# A nanobody against a bacterial CoA-binding protein

A tyrosine sits on a loop of this bacterial CoA-binding protein, close to a leucine and a glycine, at the site addressed here by a 118-residue nanobody.

Target sequence: MTTQEILTKYNTIAVFGMSGNPTKAAYEVPEFMMKNGYKIIPINLVEKEILGKEVYHSIMEVPDKIEILDVFRPSQEALDVVKQAIERKKAKGDIDVIWLQLGIYNDEAKELAEQNGIEFVQNKCLKIEYNSQIKD

Starting nanobody: QVQLVQSGGGLVQAGGSLRLSCAASVRISSIDIMGWYRQAPGKQRELVADIQRDGRTFYADSGKGRFTISRDNAKNTVYLQMNRLKPEDTAVYYCHAVTLGGGLHDAWGQGTQVTVSS

Structure prediction before any mutation:
Amino acid sequence: MTTQEILTKYNTIAVFGMSGNPTKAAYEVPEFMMKNGYKIIPINLVEKEILGKEVYHSIMEVPDKIEILDVFRPSQEALDVVKQAIERKKAKGDIDVIWLQLGIYNDEAKELAEQNGIEFVQNKCLKIEYNSQIKD
Amino acid sequence: QVQLVQSGGGLVQAGGSLRLSCAASVRISSIDIMGWYRQAPGKQRELVADIQRDGRTFYADSGKGRFTISRDNAKNTVYLQMNRLKPEDTAVYYCHAVTLGGGLHDAWGQGTQVTVSS
């Protein structure tokens, strides 16, 4: 699927590695998406609340259906994140897309995700793609 | 804020080479990611290559093995060397810069036409 098709078809975005710091891209990008009608679910190990939303501490703990798993973690962690996403997909039947943000890419993670029926986007910013493919 | 000035496009025969240049108005050591996108008529803008502050590079499949991105911090310039050009490489090429510290900010160059004739 293209990024335009993904952002048109799906609405619920769980953000793995979301930041509570307003000066970080991992805060700003999800905030932008939320203001543009997407449902944002923060996942962060230590934060209690981000953008007035309850923060979950693992992918598996998220009670809502996850359509897009958005990843703000270093490239070397991406394979482990994909493994956690596959575990959740097997258990709950969700996660249609894994999206690695701009500057984050891992071809081994891409291969594993696609072998398990998960669409995979890497090295792209949700905000930049939304502005270029969706807005107006 | 960040201004990007592109140069180096033009018309070239298939199998030829071009080098695109993108000069930034700020020190490129302060820019987290710089690179190029391209847009052919009737197509969506697509990533071609980028380079991170630490020197890590990413290449889209369309140019992998033929294109090389590099930077010169002294000249505040990022280069895309394009070799073995094909008619399919015909597009407007856009320089892109992203800073992540202090919030996400991005800037686009004005675009440079690359035309590859058979």
């Amino acid at each position: 699927m293209t990024t335009q098709e993904i952002l048109t078809k799906y609405n619920t975005i769980a953000v793995f590695g979301m930041s509570g710091n307003p000066t970080k891209a991992a805060y700003e990008v999800p905030e932008f998406m939320m203001k543009n009608g997407y449902k944002i679910i923060p996942i962060n190990l230590v934060e209690k609340e981000i953008l007035g939303k309850e923060v979950y501490h693992s992918i598996m703990e998220v009670p809502d259906k996850i359509e897009i798993l958005d990843v703000f973690r270093p490239s070397q962690e991406a394979l482990d994140v994909v493994k956690q996403a596959i575990e959740r997909k097997k258990a709950k039947g969700d996660i249609d897309v894994i999206w690695l943000q701009l500057g984050i890419y891992n071809d081994e993670a891409k291969e594993l995700a696609e072998q398990n029926g998960i669409e995979f986007v890497q090295n792209k910013c949700l905000k930049i793609e939304y502005n270029s493919q969706i807005k107006d | 804020q960040v201004q990007l000035v592109q140069s180096g496009g033009g018309l070239v025969q298939a199998g030829g080479s071009l080098r695109l240049s993108c000069a930034a108005s700020v020190r490129i050591s302060s820019i987290d990611i710089m690179g190029w996108y391209r847009q052919a008529p009737g197509k969506q803008r697509e990533l071609v290559a980028d380079i991170q502050r630490d020197g890590r590079t990413f290449y889209a499949d369309s140019g992998k093995g033929r294109f090389t991105i590099s930077r010169d911090n002294a000249k505040n310039t990022v280069y895309l060397q394009m070799n073995r050009l094909k008619p399919e490489d015909t597009a407007v090429y856009y320089c892109h810069a992203v800073t992540l510290g202090g919030g996400l900010h991005d800037a686009w160059g004005q675009g440079t036409q690359v035309t590859v004739s058979s």

Nothing here is measured in a lab: the structures are computed, and so is every effect. Each design is compared with the baseline, the best design so far. Nanobody residues are numbered sequentially, not by an antibody scheme, and all substitutions are in the nanobody.

## CDR2 and its neighbors

The first design is R56F, in CDR2, where the arginine hydrogen-bonds to target S75. The prediction is that R56F greatly weakens binding. The model finds no reliable pose, so the new contacts are unknown. A rigid, nonpolar ring may be a poor replacement for a flexible, charged side chain.

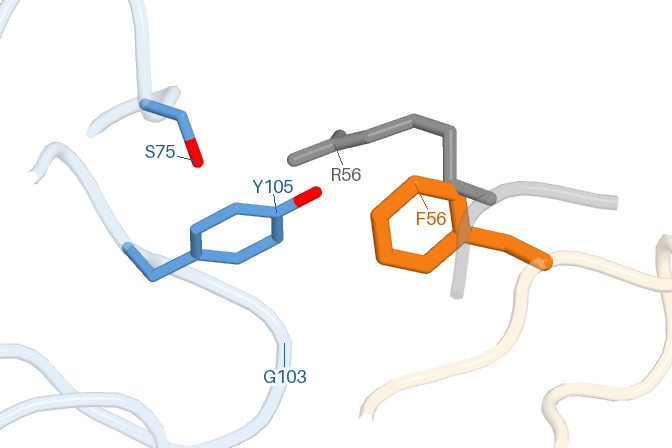
R56F near target S75, G103 and Y105, with the old side chain in gray, the new one in orange and target residues in blue. The close-ups each come from a single predicted structure, whose polar contacts are dashed; the text follows the consensus of the predictions, so the two can differ.

Q52N shortens a CDR2 glutamine that lies against target G103 and hydrogen-bonds to its backbone. This is predicted to make the nanobody bind much worse. No dependable complex emerges. With one methylene fewer, the amide may fall short of the target loop.

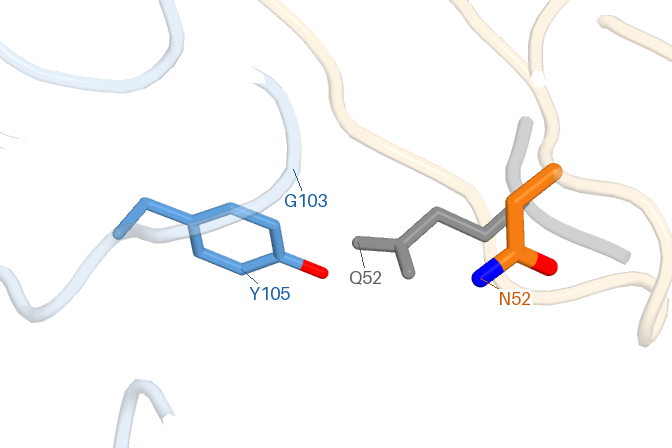
Q52N with target G103 and Y105.

The next design combines D50E, R56Y and L100Y. In CDR2, D50 hydrogen-bonds to target N123 and R56 to target S75, while CDR3's L100 grazes target T23 and A25. Together, the three appear to disfavor binding strongly in the model. The pose is uncertain and no single substitution can be blamed, although a ring at 56 echoes R56F.

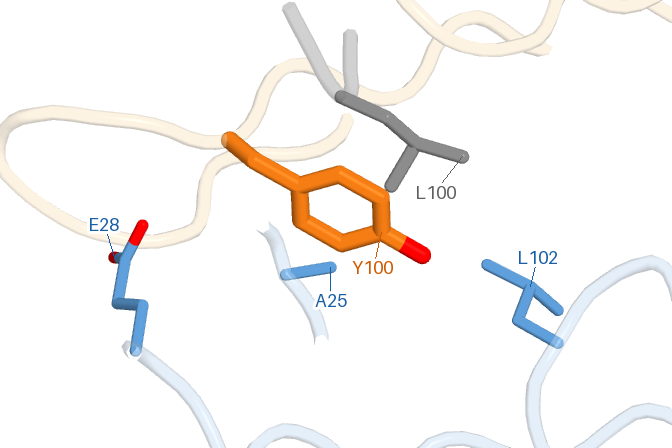
L100Y with target A25, E28 and L102.

R56K swaps the arginine bonded to target S75 for another cation. The variant's affinity is estimated to be close to the baseline's. K56 only brushes target Y105. Nanobody L104 gains packing against target C125 and I128, and framework Q44 loses its hydrogen bond to target Q4. Length and positive charge probably matter more here than the bond to S75.

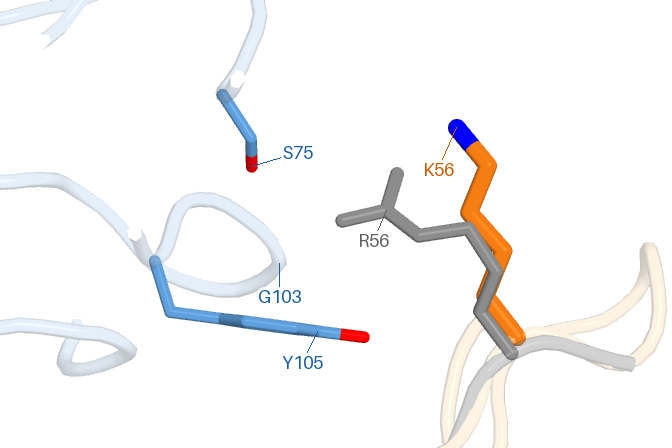
R56K with target S75, G103 and Y105.

## CDR1, CDR3 and the polar contact at target N123

I33L changes the CDR1 residue resting on target L102. After I33L, the nanobody is expected to hold the target more loosely than the baseline does. Its placement is unresolved. The two side chains are isomers, so branching at the beta carbon may be what matters.

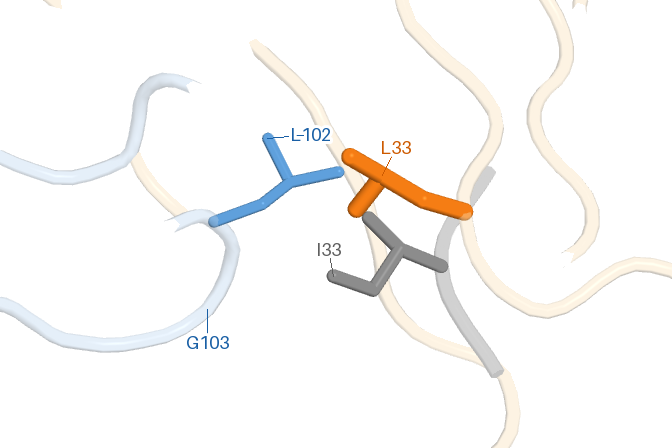
I33L with target L102 and G103.

G103K replaces a CDR3 glycine whose backbone hydrogen-bonds to the backbone of target T23. The best guess from the model is that binding is unchanged. That bond disappears, and the lysine makes only glancing contact with target E28, with no salt bridge. Nanobody L104 picks up target I128, and Q44 loses target Q4. The T23 bond seems dispensable.

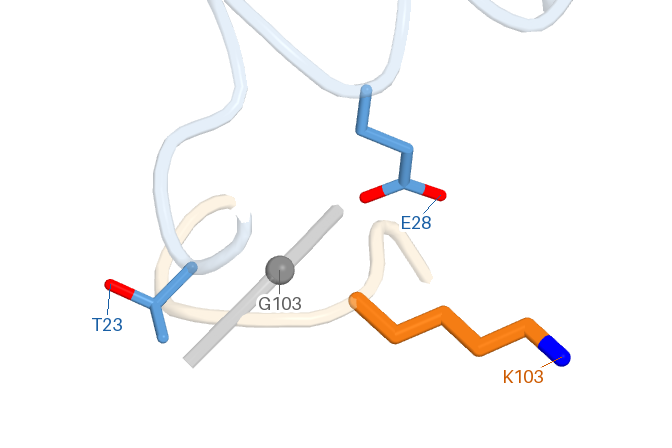
Nanobody G103K with target T23 and E28.

T57V, F58H and L100F come together. In CDR2, T57's backbone hydrogen-bonds to target Y105, and F58 packs against target Y105 and N123. L100 lightly touches target T23 and A25. The set is predicted to make the nanobody bind no differently. V57 keeps the backbone bond, H58 rests on Y105 and hydrogen-bonds to N123, and F100 stays peripheral. Nanobody L104 gains target I128, but Q44 loses contacts with target Q4 and Q133, and the bond to target T23 goes. Gains and losses may cancel.

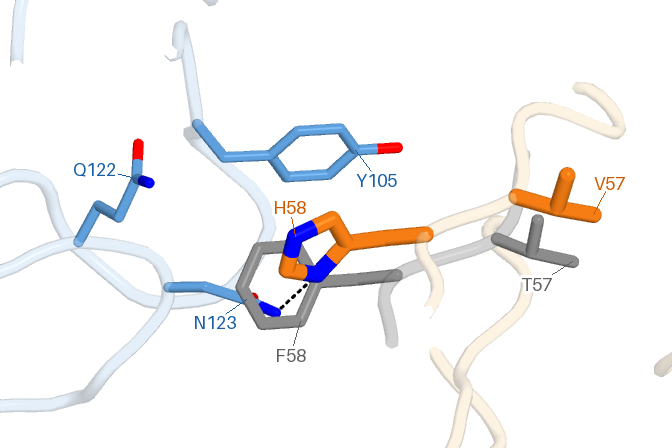
F58H and T57V with target Y105, Q122 and N123.

D50T replaces the aspartate that hydrogen-bonds to target N123. Taken on its own, D50T appears to favor binding strongly in the model, and it becomes the baseline. Threonine keeps the bond, and framework L47 now packs against N123 too. Nanobody Q52 moves its hydrogen bond from target G103 to Y105. A neutral hydroxyl probably costs less to bury than a carboxylate while serving the same partner.

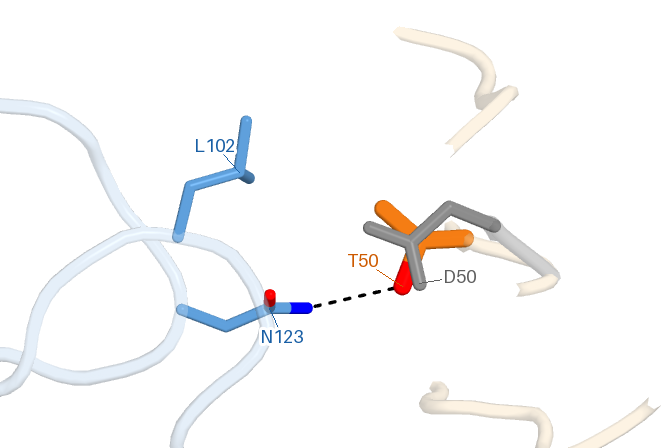
D50T with target L102 and N123.

I33V trims the isoleucine lying against target L102. The estimated affinity is similar to the baseline's, so D50T alone carries forward. Valine still meets L102, nanobody Q52 gains packing on target G103, and framework R45 loses a backbone hydrogen bond to target Q133. Unlike leucine, valine is beta-branched, which may explain why it is tolerated.

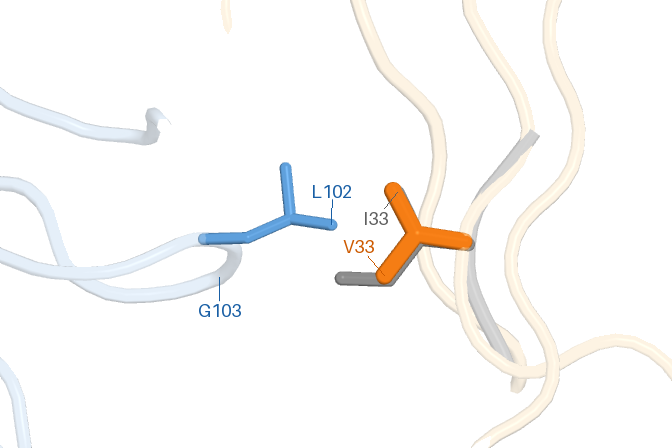
I33V with target L102 and G103.

## The target's G103–Y105 loop and the CDR3 edge

F58W enlarges a ring that now contacts target Y105, Q122 and N123. After F58W, the modelled grip is about as tight as the baseline's. Tryptophan covers Y105 and N123 but not Q122, and nanobody L47 reaches target K124. The larger ring seems to trade one contact for another.

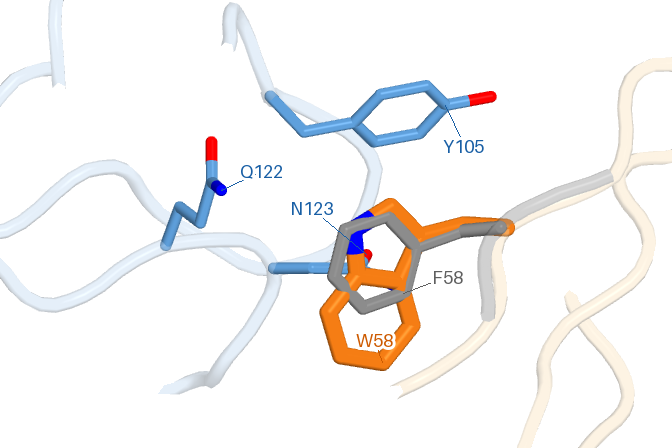
F58W with target Y105, Q122 and N123.

Q52F replaces the glutamine hydrogen-bonded to target Y105. The prediction is that it weakens binding. The ring packs against target G103 and Y105, but in these surroundings that apparently does not make up for the lost bond.

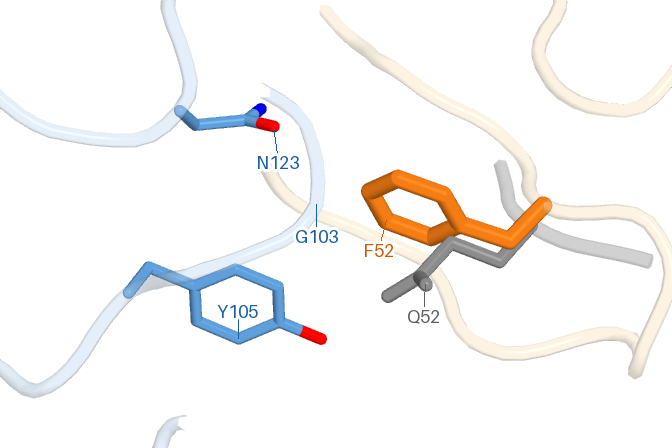
Q52F with target G103, Y105 and N123.

G102K changes a CDR3 glycine that just grazes target T23. The nanobody is expected to bind no differently. The lysine has no lasting contact with the target and probably points into solvent.

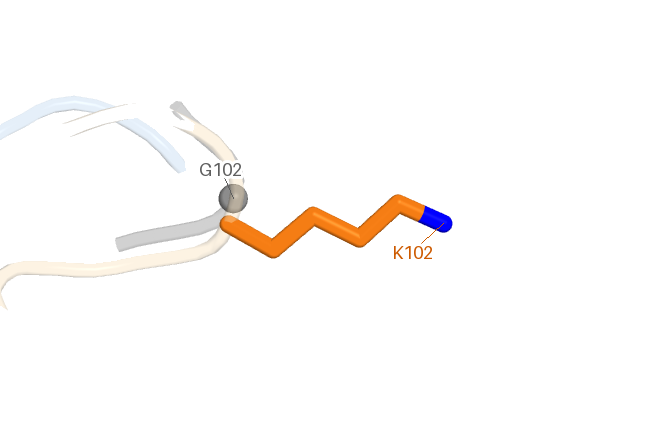
G102K, with no target residue near enough to draw.

I33V and F58W return alongside L104I. I33 rests on target L102, F58 lies against target Y105, Q122 and N123, and the backbone of CDR3's L104 hydrogen-bonds to target E28. Taken together, they appear to favor binding in the model, and all three join the baseline.

I104 keeps the backbone bond and packs against target A25, E28 and I128. V33 stays on L102, and W58 on Y105 and N123. Nanobody L47 gains target K124 and V98 gains target I128, while the backbone bonds from R45 and T57 are lost. I33V and F58W are each neutral alone, so better packing at 104 is a plausible cause, but L104I is never tested separately.

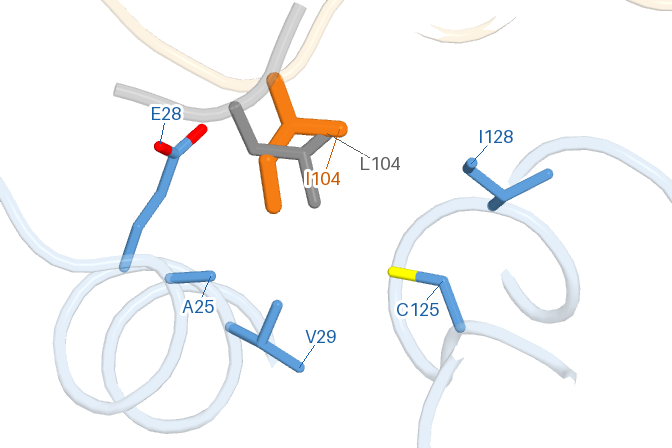
L104I with target A25, E28, V29, C125 and I128.

Q52L puts an aliphatic side chain in place of the glutamine bonded to target Y105. Its affinity is estimated to be lower than the baseline's. Leucine packs only against target G103, and nanobody I104 loses target I128. The likely cost is giving up the bond to Y105 with no packing there in return.

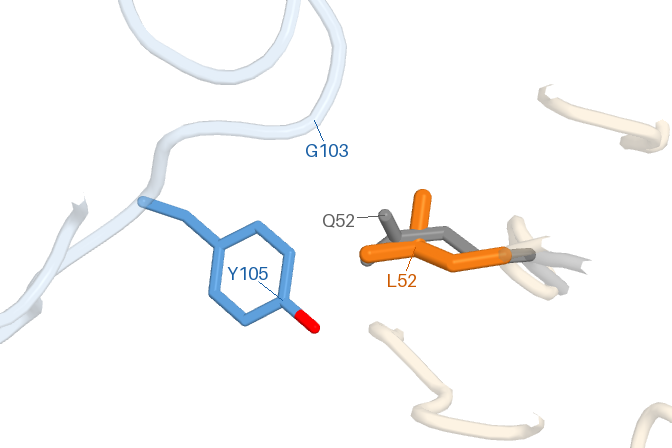
Q52L with target G103 and Y105.

Another design carries I31L, W58H and I104L. CDR1's I31 has no stable target contact, W58 covers target Y105 and N123, and I104 packs against target A25, E28 and I128. With these, the nanobody is predicted to hold on more loosely than the baseline does. L31 stays clear of the target, and H58 meets Y105, Q122 and N123, hydrogen-bonding to the last. L104 keeps only its backbone bond to E28, while nanobody L47 and V98 lose target K124 and I128. Lost packing may be responsible, but the substitutions cannot be separated.

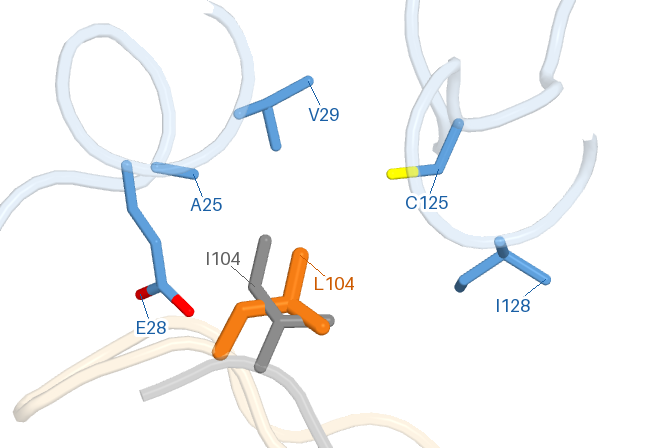
I104L with target A25, E28, V29, C125 and I128.

Q52F again replaces the glutamine bonded to target Y105, now in a baseline with V33, W58 and I104. This time the prediction is that it strengthens binding, and it is kept. The ring packs against target G103 and Y105 as before. Nanobody R56 gains a hydrogen bond to Y105, and I104 loses target A25. Arginine may be taking over glutamine's polar role, though the contacts do not show which earlier substitution allows this.

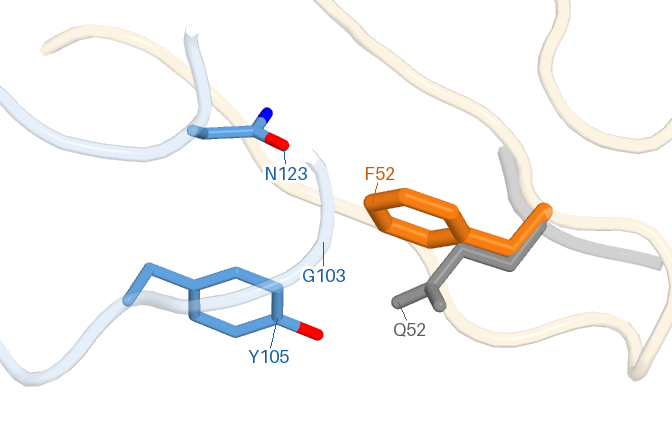
Q52F with target G103, Y105 and N123.

F52S, R56H and G103S come together. F52 lies against target G103 and Y105, and R56 hydrogen-bonds to both, reaching the glycine's backbone. The nanobody's own G103 grazes target E28. The combination is predicted to make the nanobody bind worse. S52 has no stable contact, H56 only brushes Y105, and S103 still grazes E28. Nanobody Q44 loses target T2, T3 and Q133, while L47 gains target N123. The weakened hold on the Y105 loop is a likely reason, though no one substitution is isolated.

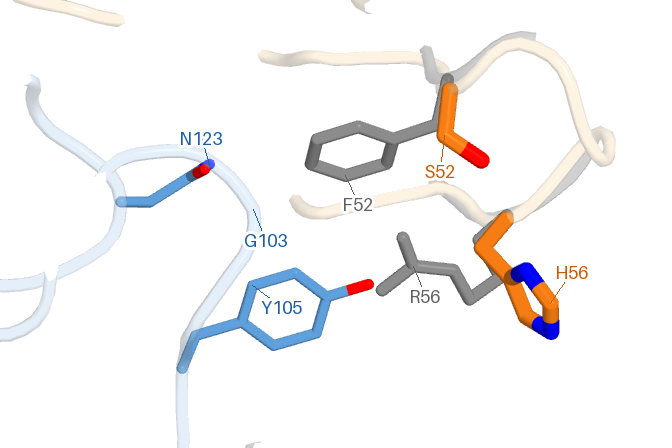
F52S and R56H with target G103, Y105 and N123.

## What the target wants

The best design carries I33V, D50T, Q52F, F58W and L104I. It is predicted to bind far better than the starting nanobody, with a confidently modelled interface.

Best design: QVQLVQSGGGLVQAGGSLRLSCAASVRISSIDVMGWYRQAPGKQRELVATIFRDGRTWYADSGKGRFTISRDNAKNTVYLQMNRLKPEDTAVYYCHAVTLGGGIHDAWGQGTQVTVSS

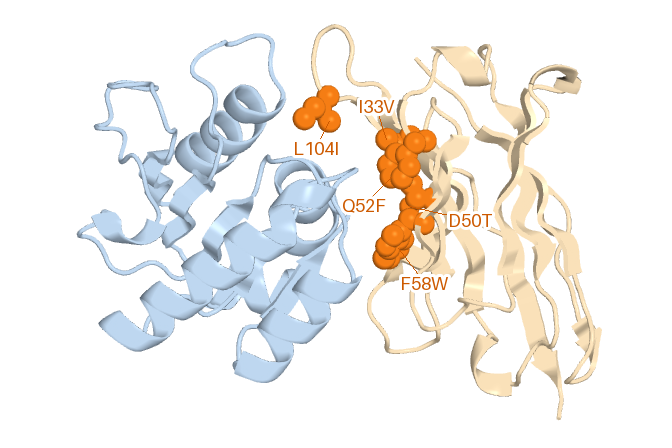
The whole final complex, with the target in pale blue, the nanobody in pale orange and side chains that differ from the start as orange spheres.

The predictions favor a nanobody that surrounds target G103, Y105 and N123 with CDR2. That means a small, neutral hydrogen-bonding residue at 50, a ring at 58, and a long, flexible cation at 56. Position 52 needs to reach the loop, with glutamine or, once V33, W58 and I104 are present, phenylalanine.

They also favor a beta-branched hydrophobic residue at 33 against target L102 and, less certainly, isoleucine at 104 against target E28 and I128. Nanobody V98 bridges L102 and I128. The framework adds Q44 against target T2, T3 and Q133, L47 against target K124, and a salt bridge from K64 to target D107.

The predictions argue against aspartate at 50, asparagine or leucine at 52, phenylalanine at 56 and leucine at 33. Lysine at nanobody 102 or 103 brings no predicted gain.